# A nanobody at the end of a hydrophobic helix

How does a binder grip a surface made mostly of greasy side chains, with an acid set among them? The target here, a DUF3307 domain-containing protein from Actinomycetes, presents a helix bearing leucines, alanines, adjacent tryptophans and an aspartate, followed by a loop. A partner has to cover the nonpolar surface while accommodating the charge and the polar backbone.

Target sequence: MTGAAVFAAVLGTYLVAHQVGDYWVQTDHQAQTKGRPGWSGRWACTKHVATYTLTLALCLATVDWWLGMPVQPAWAAAGLTVSAVTHYWADRRATLAWLADLLGSGGFYRAGTGLATGAAHLDQSWHWLWLGIAALITTGP

Starting nanobody (VHH), 115 residues: QLQLVESGGGLVQAGGSMRLSCAASRNIFLYKLGWHRQAPGKQRELVAKIAPRTITYADSVKGRFTISRDNTKNTVYLQMNSLKVEDTAVYYCAATLFFGLPSYWGQGTQVTVSS

Here is the predicted structure of the unmutated complex.
């Protein structure tokens, strides 16, 4: 399998697993609590990131086995760690809001209501960015 | 936990054929399976590997070697045709689970190709 094909398979796997981890595995309590200050927020966020990252790892392991990919455990661990750290950081919410303000997107971040918010879009785009980077790391060198 | 035992090695003349077998002590369905070899004074190299949807060969053996598996017998095979003197090595069966962990190796079988 070519290096480009391995990367594409890993990236596709991470993006599918992301949808499952954020929208099916994450509970309502986790989603509502993970951004709150204090230990209740930290613990909710940690639980979410743990189950999310396990979802990524299980999906990656399945596809690696099915396709006979040359994914190495050290690089997979490094990629999954980068994803976990960046996912936790953004899901604490004040962090991502701060970044949006710094980069001039604060107005967009606060736009919308209900399920159609700028915050949700920036959150998802951040996770997609770091899954792309995680896929690069996972398939390196 | 998983034990791998290679068999079928020996002496063969160049141009000849040989079939290696690797018997596993447990069901091998979920394992990535392969054959490696180590020639005297050289590093161990991949010869062939088999996954549910793909088979990979080293460039030096493509078209000459065929890997196969029989899950009902928990056995992996390497059919080696058109053997060359440079194919002389100890051949090892390998099985790896997810992400290469855990990884299991057989003790190896000597293949010697004489001119």
């Amino acid at each position: 399998m070519t290096g480009a094909a391995v990367f594409a398979a890993v990236l596709g796997t991470y993006l599918v697993a992301h949808q499952v981890g954020d929208y099916w595995v994450q509970t309502d309590h986790q989603a509502q609590t993970k951004g709150r200050p204090g230990w209740s927020g930290r613990w909710a966020c940690t639980k979410h990131v743990a189950t999310y990252t396990l979802t990524l790892a299980l999906c990656l392991a399945t596809v690696d086995w099915w396709l006979g990919m040359p994914v190495q455990p050290a690089w997979a661990a490094a990629g999954l760690t980068v994803s976990a750290v960046t996912h936790y950081w953004a899901d604490r919410r004040a962090t991502l809001a701060w970044l949006a303000d710094l980069l001039g997107s604060g107005g967009f971040y606060r736009a919308g209501t209900g399920l159609a918010t700028g915050a949700a879009h920036l959150d998802q785009s951040w996770h997609w960015l770091w899954l792309g980077i995680a896929a690069l790391i996972t398939t390196g060198p | 936990q998983l034990q791998l035992v290679e068999s079928g090695g020996g002496l063969v003349q160049a141009g000849g054929s040989m079939r290696l077998s690797c018997a596993a002590s447990r069901n091998i369905f979920l394992y990535k399976l392969g054959w490696h070899r180590q020639a005297p004074g050289k590093q161990r190299e991949l010869v062939a590997k088999i996954a549910p949807r793909t088979i990979t060969y080293a460039d030096s053996v493509k078209g000459r070697f065929t890997i196969s598996r029989d899950n009902t017998k928990n056995t992996v095979y390497l059919q080696m045709n058109s053997l060359k003197v440079e194919d002389t090595a100890v051949y090892y069966c390998a099985a790896t689970l997810f992400f290469g962990l855990p990884s299991y190796w057989g003790q190896g079988t000597q293949v010697t190709v004489s001119s």

Every verdict on binding is a prediction from a modeled interface, with structures and outcomes alike computed rather than measured. Numbering runs sequentially along each chain, without an antibody scheme.

Initially, the nanobody's first binding loop, CDR1, met target Asp64 and Trp65. CDR2 lay along target Trp65 to Leu67, and CDR3 covered a nonpolar patch around target Leu60, Ala61 and Val71. Each step mutated the best nanobody so far, called the incumbent.

## Step 1: Phenylalanine 29 to asparagine, phenylalanine 99 to isoleucine

Changing phenylalanine 29 to asparagine and phenylalanine 99 to isoleucine weakened predicted affinity. Binder Phe29 had rested against target Trp65, while binder Phe99 covered target Leu60, Ala61, Val71, Pro73 and Ala76. Losing both rings plausibly cost nonpolar contact, but the variant could not be placed reliably on the target. The starting design stayed.

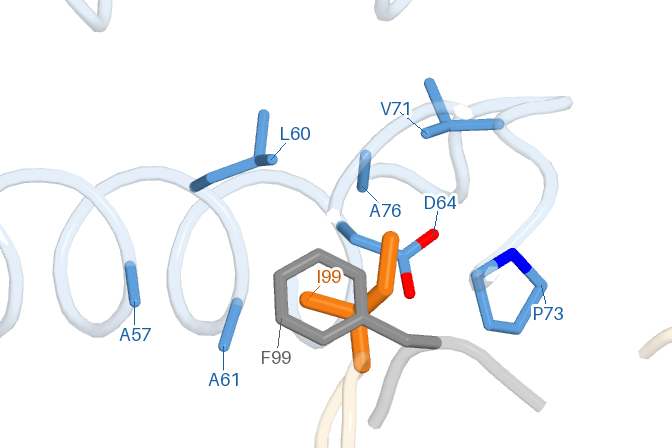
Phenylalanine 99 to isoleucine, with the old side chain gray, the new one orange and target residues, including Leu60, Ala61 and Val71, blue. Dashes in these pictures mark polar contacts in a single prediction; the text counts only contacts that most of the models share.

## Step 2: Phenylalanine 99 to tyrosine

Mutating phenylalanine 99 to tyrosine moved predicted binding in neither direction. The ring kept its neighbors, and the new hydroxyl hydrogen-bonded to the backbone of target Ala57 and Ala61. Those bonds may only have repaid the cost of taking a hydroxyl out of water. Phenylalanine remained.

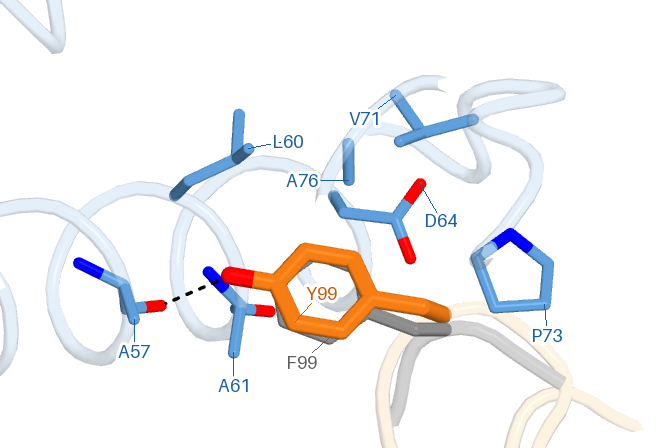
Phenylalanine 99 to tyrosine beside target Ala57, Leu60, Ala61 and Val71.

## Step 3: Arginine 53 to alanine

The arginine 53 to alanine variant was predicted to bind far more strongly than the incumbent. Alanine preserved both the contact with target Trp66 and the main-chain hydrogen bond to it, while binder Lys32 gained contact with target Gly68. The long, charged arginine was apparently a burden where a methyl group sufficed. Ala53 was carried forward.

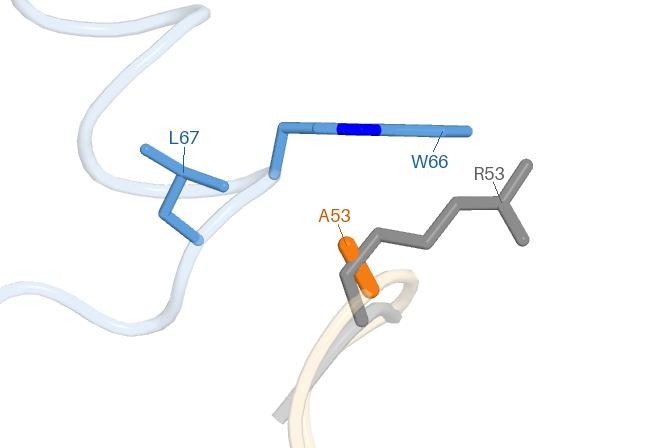
Arginine 53 to alanine beside target Trp66 and Leu67.

## Step 4: Phenylalanine 98 to glutamate

With phenylalanine 98 changed to glutamate, binding was expected to weaken. Glutamate still touched target Ala61 and also reached Trp65, but it brought a negative charge close to target Asp64. Binder Leu101 also lost contact with target Pro73. Repulsion between the acids is a likely cause, and the mutation was dropped.

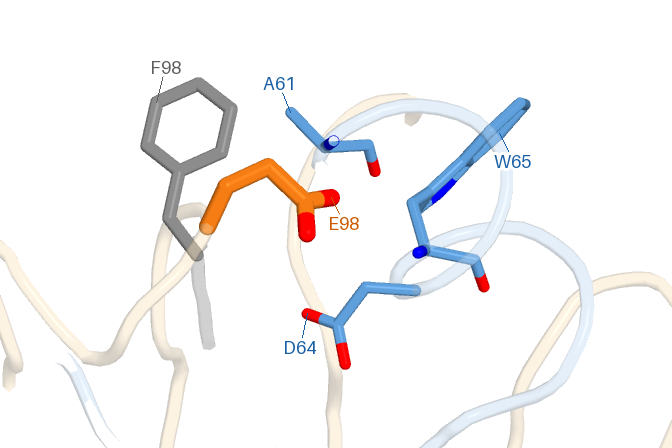
Phenylalanine 98 to glutamate near target Ala61, Asp64 and Trp65.

## Step 5: Threonine 54 to tyrosine

Changing threonine 54 to tyrosine lowered predicted affinity. Threonine had leaned on target Leu67 and hydrogen-bonded to its backbone. Tyrosine touched target Leu67 and Met1 but lacked that bond, and binder Lys32 came away from target Gly68. The ring may have been too bulky for this edge of the site, so threonine stayed.

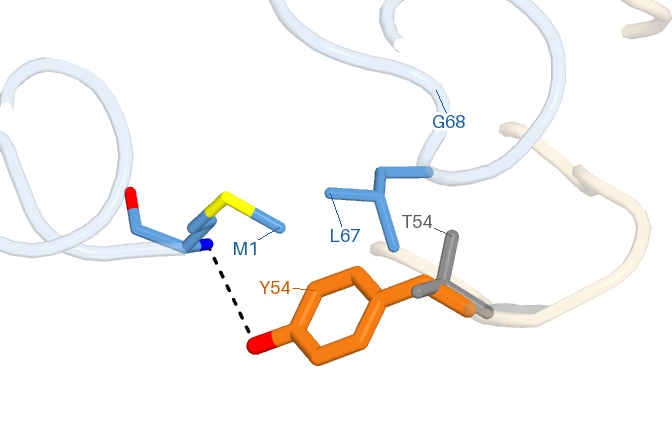
Threonine 54 to tyrosine with target Met1, Leu67 and Gly68.

## Step 6: Tyrosine 31 to tryptophan, proline 52 to isoleucine

For tyrosine 31 to tryptophan with proline 52 to isoleucine, predicted binding went down. Tyrosine had only grazed target Trp65, and its replacement found no lasting contact. Isoleucine kept proline's contacts with target Trp65 and Trp66 and added a main-chain bond to the latter. However, binder Lys32 lost its hold on target Trp65, Gly68 and the Met69 backbone, which may have outweighed that addition. Neither mutation was kept.

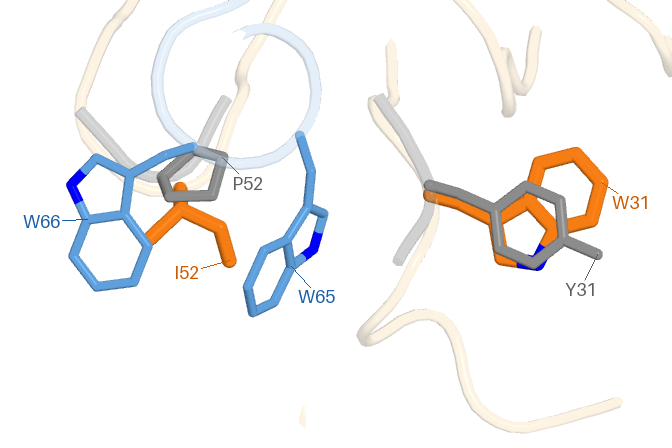
Proline 52 to isoleucine and tyrosine 31 to tryptophan near target Trp65 and Trp66.

## Step 7: Leucine 30 to isoleucine, proline 52 to leucine

The variant combining leucine 30 to isoleucine and proline 52 to leucine had weaker modeled binding than the incumbent. Either residue at binder position 30 merely brushed target Trp65. Binder Leu52 behaved much as isoleucine had, gaining a main-chain bond to target Trp66 while binder Lys32 lost the same contacts. The repetition casts suspicion on replacing proline, although neither pair isolated it. The incumbent stood.

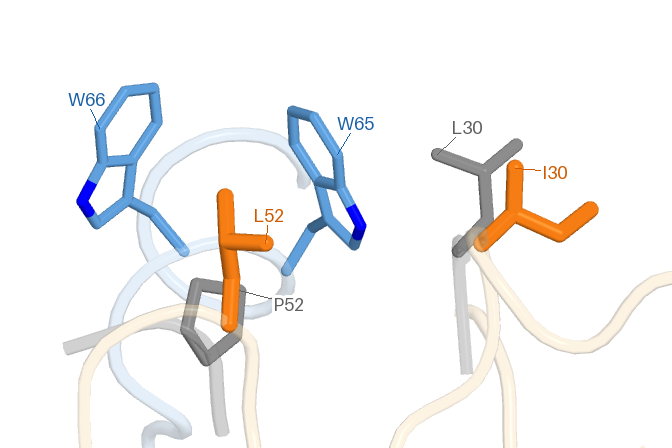
Proline 52 to leucine and leucine 30 to isoleucine near target Trp65 and Trp66.

## Step 8: Proline 102 to alanine

Once proline 102 was changed to alanine, binding was predicted to improve. Neither residue touched the target consistently, and binder Phe99 and Leu101 both lost contact with target Pro73, so the contacts do not explain the gain. Removing proline's backbone constraint may have let CDR3 settle differently. Ala102 joined Ala53 in the incumbent.

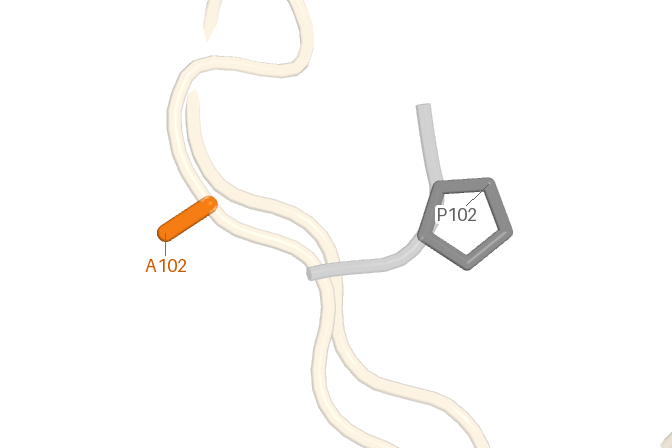
Proline 102 to alanine, with the old binder laid onto the new pose and no target residue near enough to draw.

## Step 9: Lysine 32 to tyrosine

Changing lysine 32 to tyrosine reduced predicted affinity. Lysine had formed a salt bridge with target Asp64, lain against Trp65 and Gly68, and bonded to the Met69 backbone. Tyrosine retained only the Gly68 and Met69 interactions. Elsewhere, binder Ala51 met target Leu67 and binder Phe99 left target Ala76. The missing charge pair is the simplest explanation, and lysine was retained.

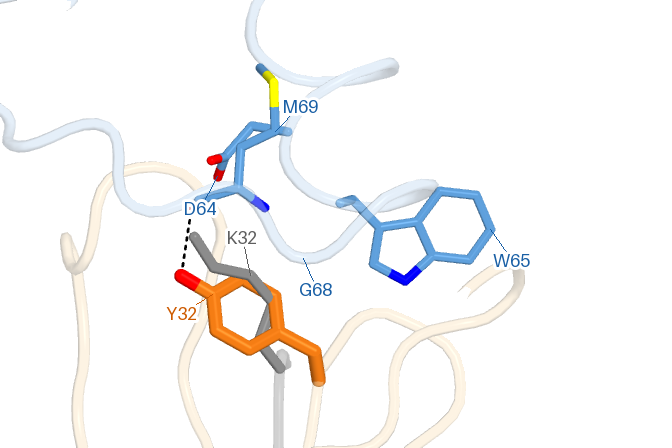
Lysine 32 to tyrosine among target Asp64, Trp65, Gly68 and Met69.

## Step 10: Proline 52 to tryptophan, phenylalanine 99 to glycine

Pairing proline 52 to tryptophan with phenylalanine 99 to glycine sent predicted binding downward. Binder Trp52 made main-chain bonds to target Trp65 and Trp66, but binder Lys32 again lost target Trp65, Gly68 and Met69. Glycine, having no side chain, only skimmed the patch that phenylalanine had covered. Either change could have been costly, and both were discarded.

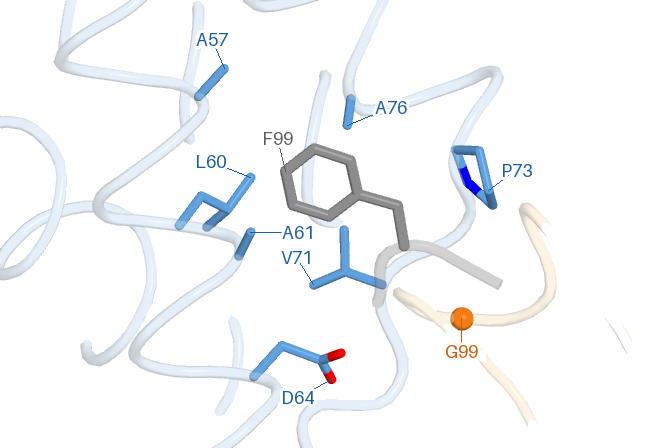
Phenylalanine 99 to glycine beside target Leu60, Ala61, Asp64 and Val71.

## Step 11: Alanine 53 to leucine, phenylalanine 99 to isoleucine

The variant with alanine 53 to leucine and phenylalanine 99 to isoleucine was predicted to bind far more weakly than the incumbent. Leucine kept the interactions with target Trp66 and reached Leu67. Isoleucine held most of phenylalanine's contacts but missed target Ala76, and binder Lys32 lost target Trp65. These modest shifts hardly explain so large a drop, though bulk at 53 or isoleucine's shape may have mattered. The pair was set aside.

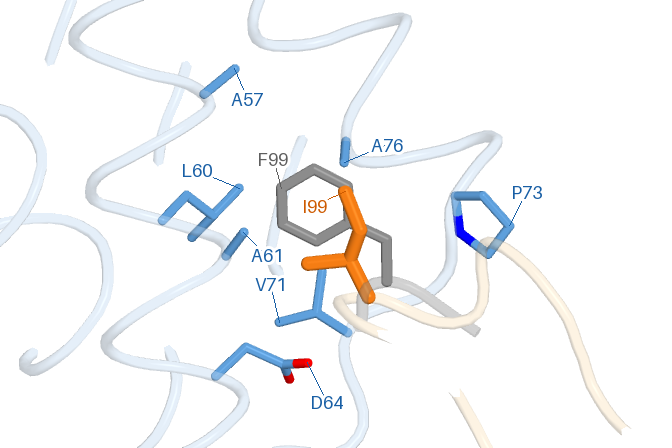
Phenylalanine 99 to isoleucine with target Leu60, Ala61, Val71 and Ala76.

## Step 12: Lysine 32 to tyrosine, proline 52 to leucine

With lysine 32 changed to tyrosine and proline 52 to leucine, binding was expected to weaken sharply. The original residues had together engaged target Asp64, Trp65 and Trp66, but the new complex was too uncertain for its contacts to be read. The drop exceeded that for tyrosine alone, suggesting that leucine added its own penalty. The incumbent was unchanged.

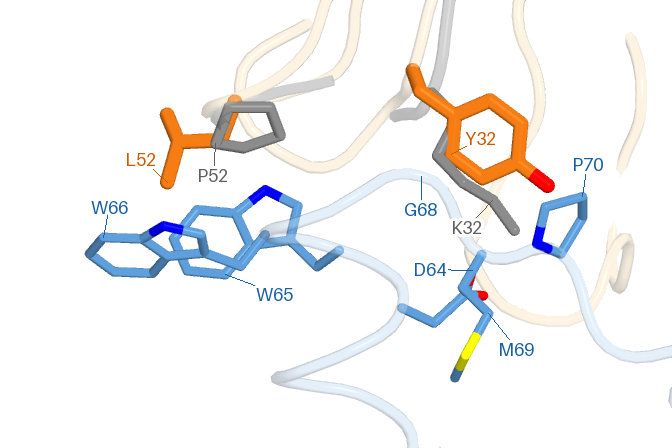
Lysine 32 to tyrosine and proline 52 to leucine near target Asp64, Trp65, Trp66 and Met69.

## Step 13: Leucine 30 to aspartate, phenylalanine 99 to leucine

Changing leucine 30 to aspartate and phenylalanine 99 to leucine improved predicted affinity. Aspartate only grazed target Trp65, where leucine had rested. Binder Leu99 gave up target Ala76 but still covered Leu60, Ala61, Asp64 and Val71, and kept the backbone hydrogen bond to Asp64. An aromatic ring was evidently dispensable there, but the contacts do not reveal which mutation helped. Both entered the incumbent.

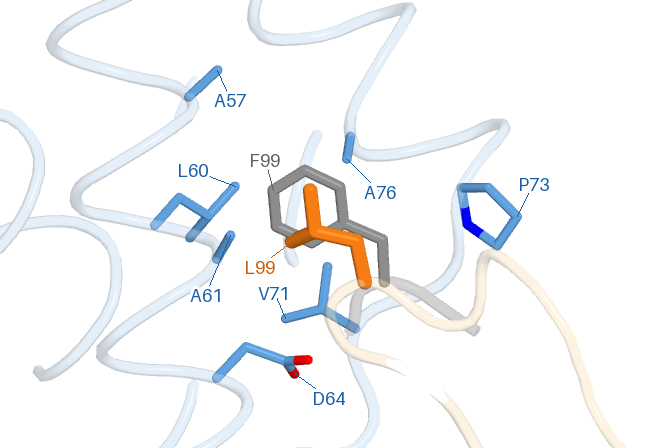
Phenylalanine 99 to leucine beside target Leu60, Ala61, Asp64 and Val71.

## Step 14: Aspartate 30 to glycine, serine 103 to threonine

For aspartate 30 to glycine with serine 103 to threonine, predicted binding went up. Binder position 30 remained at the fringe of target Trp65, and position 103 had no persistent contact before or after. The backbone hydrogen bond to target Trp65 passed from binder Phe29 to Tyr31. Glycine's flexibility may have let CDR1 adjust, though threonine's share cannot be separated. Both were carried forward.

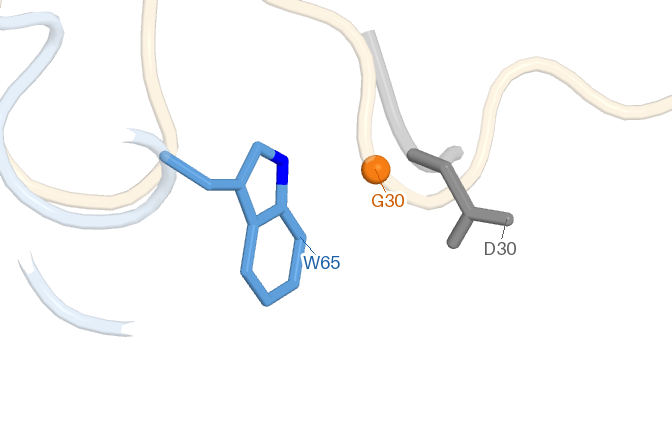
Aspartate 30 to glycine near target Trp65.

## Step 15: Proline 52 to glycine

The proline 52 to glycine variant had weaker computed binding than the incumbent. Glycine formed a main-chain bond with target Trp65 but gave up proline's packing against Trp65 and Trp66, and binder Lys32 no longer nestled against target Asp64. Proline probably supplies both a compact nonpolar surface and a stiff backbone, a combination that none of its replacements offered. It stayed.

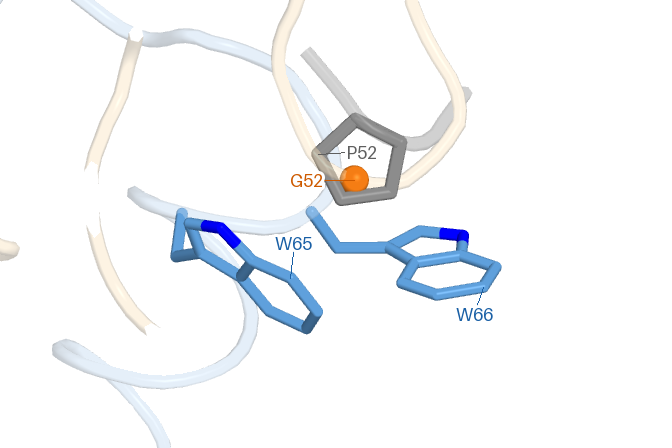
Proline 52 to glycine beside target Trp65 and Trp66.

## Step 16: Threonine 54 to valine

With threonine 54 changed to valine, binding was predicted to stay about the same. Valine, nearly identical in shape, kept the contact with target Leu67 but could not bond to its backbone. That bond therefore seems to matter little, which points to size as tyrosine's problem in step 5. Threonine remained.

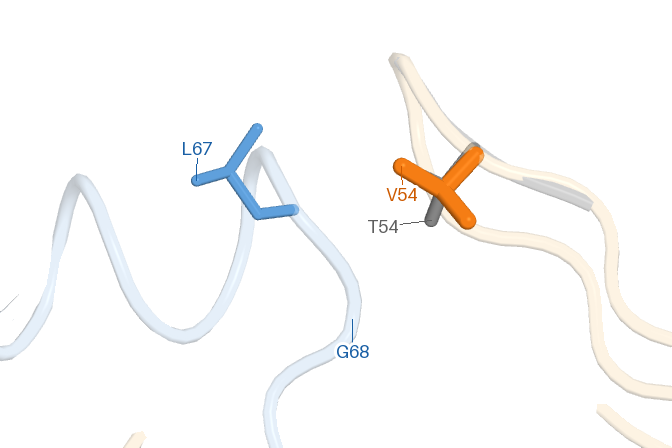
Threonine 54 to valine beside target Leu67 and Gly68.

## Step 17: Tyrosine 31 to threonine, glycine 100 to lysine

Changing tyrosine 31 to threonine and glycine 100 to lysine greatly weakened predicted affinity. Threonine preserved the backbone bond to target Trp65. Glycine had sat just within reach of target Asp64, Val71 and Pro73, whereas lysine made no stable contact. CDR3 may lack room for a side chain there, although losing the tyrosine ring could also have contributed. Neither was adopted.

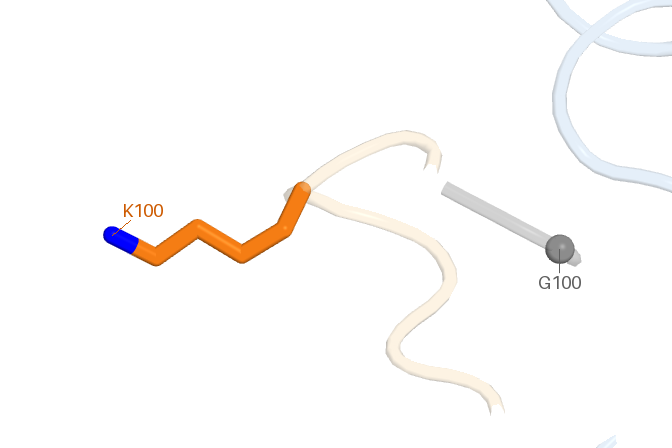
Glycine 100 to lysine, with the old binder laid onto the new pose and no target residue near enough to draw.

## Step 18: Glycine 100 to tryptophan

Mutating glycine 100 to tryptophan sent predicted binding steeply downward. Tryptophan found no lasting partner on the target. Neighboring binder Leu99 gained target Leu58 but lost Leu60 and its backbone bond to Asp64, while binder Lys32 lost target Gly68. Glycine probably permits a close approach or a loop shape that large residues disrupt, and it was kept.

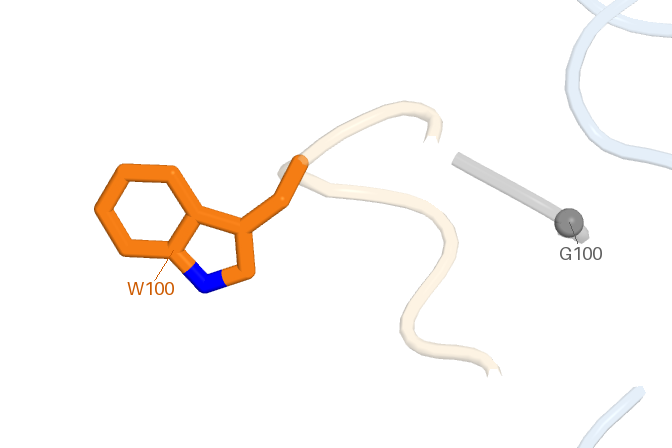
Glycine 100 to tryptophan, with the old binder superimposed on the new pose and no target residue close enough to show.

## The best design

The incumbent from step 14 ranked highest, with far better predicted binding than the start. It differed from that design by leucine 30 to glycine, arginine 53 to alanine, phenylalanine 99 to leucine, proline 102 to alanine and serine 103 to threonine. Its interface was modeled with confidence.

Final sequence: QLQLVESGGGLVQAGGSMRLSCAASRNIFGYKLGWHRQAPGKQRELVAKIAPATITYADSVKGRFTISRDNTKNTVYLQMNSLKVEDTAVYYCAATLFLGLATYWGQGTQVTVSS

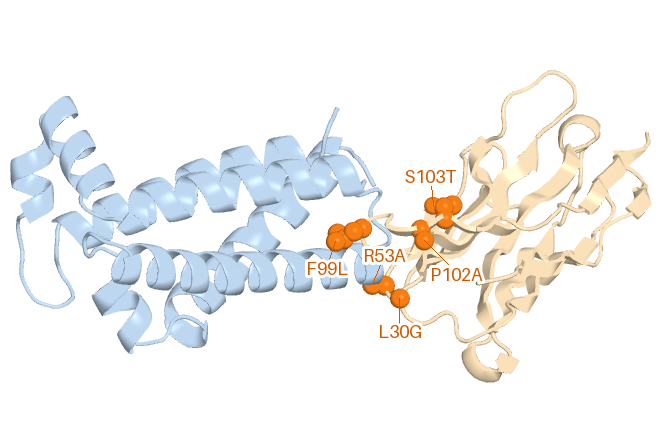
The final complex, with the target pale blue, the binder pale orange and side chains that differ from the start as orange spheres.

## What this target wants from a binder

The predictions favor a positive charge surrounded by well-fitted nonpolar contacts. Binder Lys32 supplies the charge, pairing with target Asp64 and bonding to the Met69 backbone, while binder Lys49 bonds to the backbone of target Gly68. Binder Phe29 and the Tyr31 backbone hold target Trp65.

Along target Trp65 to Leu67, the models prefer compact binder residues: proline at 52, alanine at 53, and threonine or valine at 54. Over target Leu60, Ala61 and Val71, they favor hydrophobic cover from binder Phe98 and a leucine or aromatic ring at 99, supported by glycine at 100 and alanine at 102. Binder Gly30 and Thr103 were favored as a pair.

The predictions argue against an acid at binder position 98, losing the lysine at 32, replacing the proline at 52, and large side chains at 53, 54 or 100. Isoleucine and glycine at 99 are also suspect, though they appeared only alongside other mutations. An extra hydrogen bond was no guarantee of better predicted binding, particularly when Lys32 lost contacts in exchange.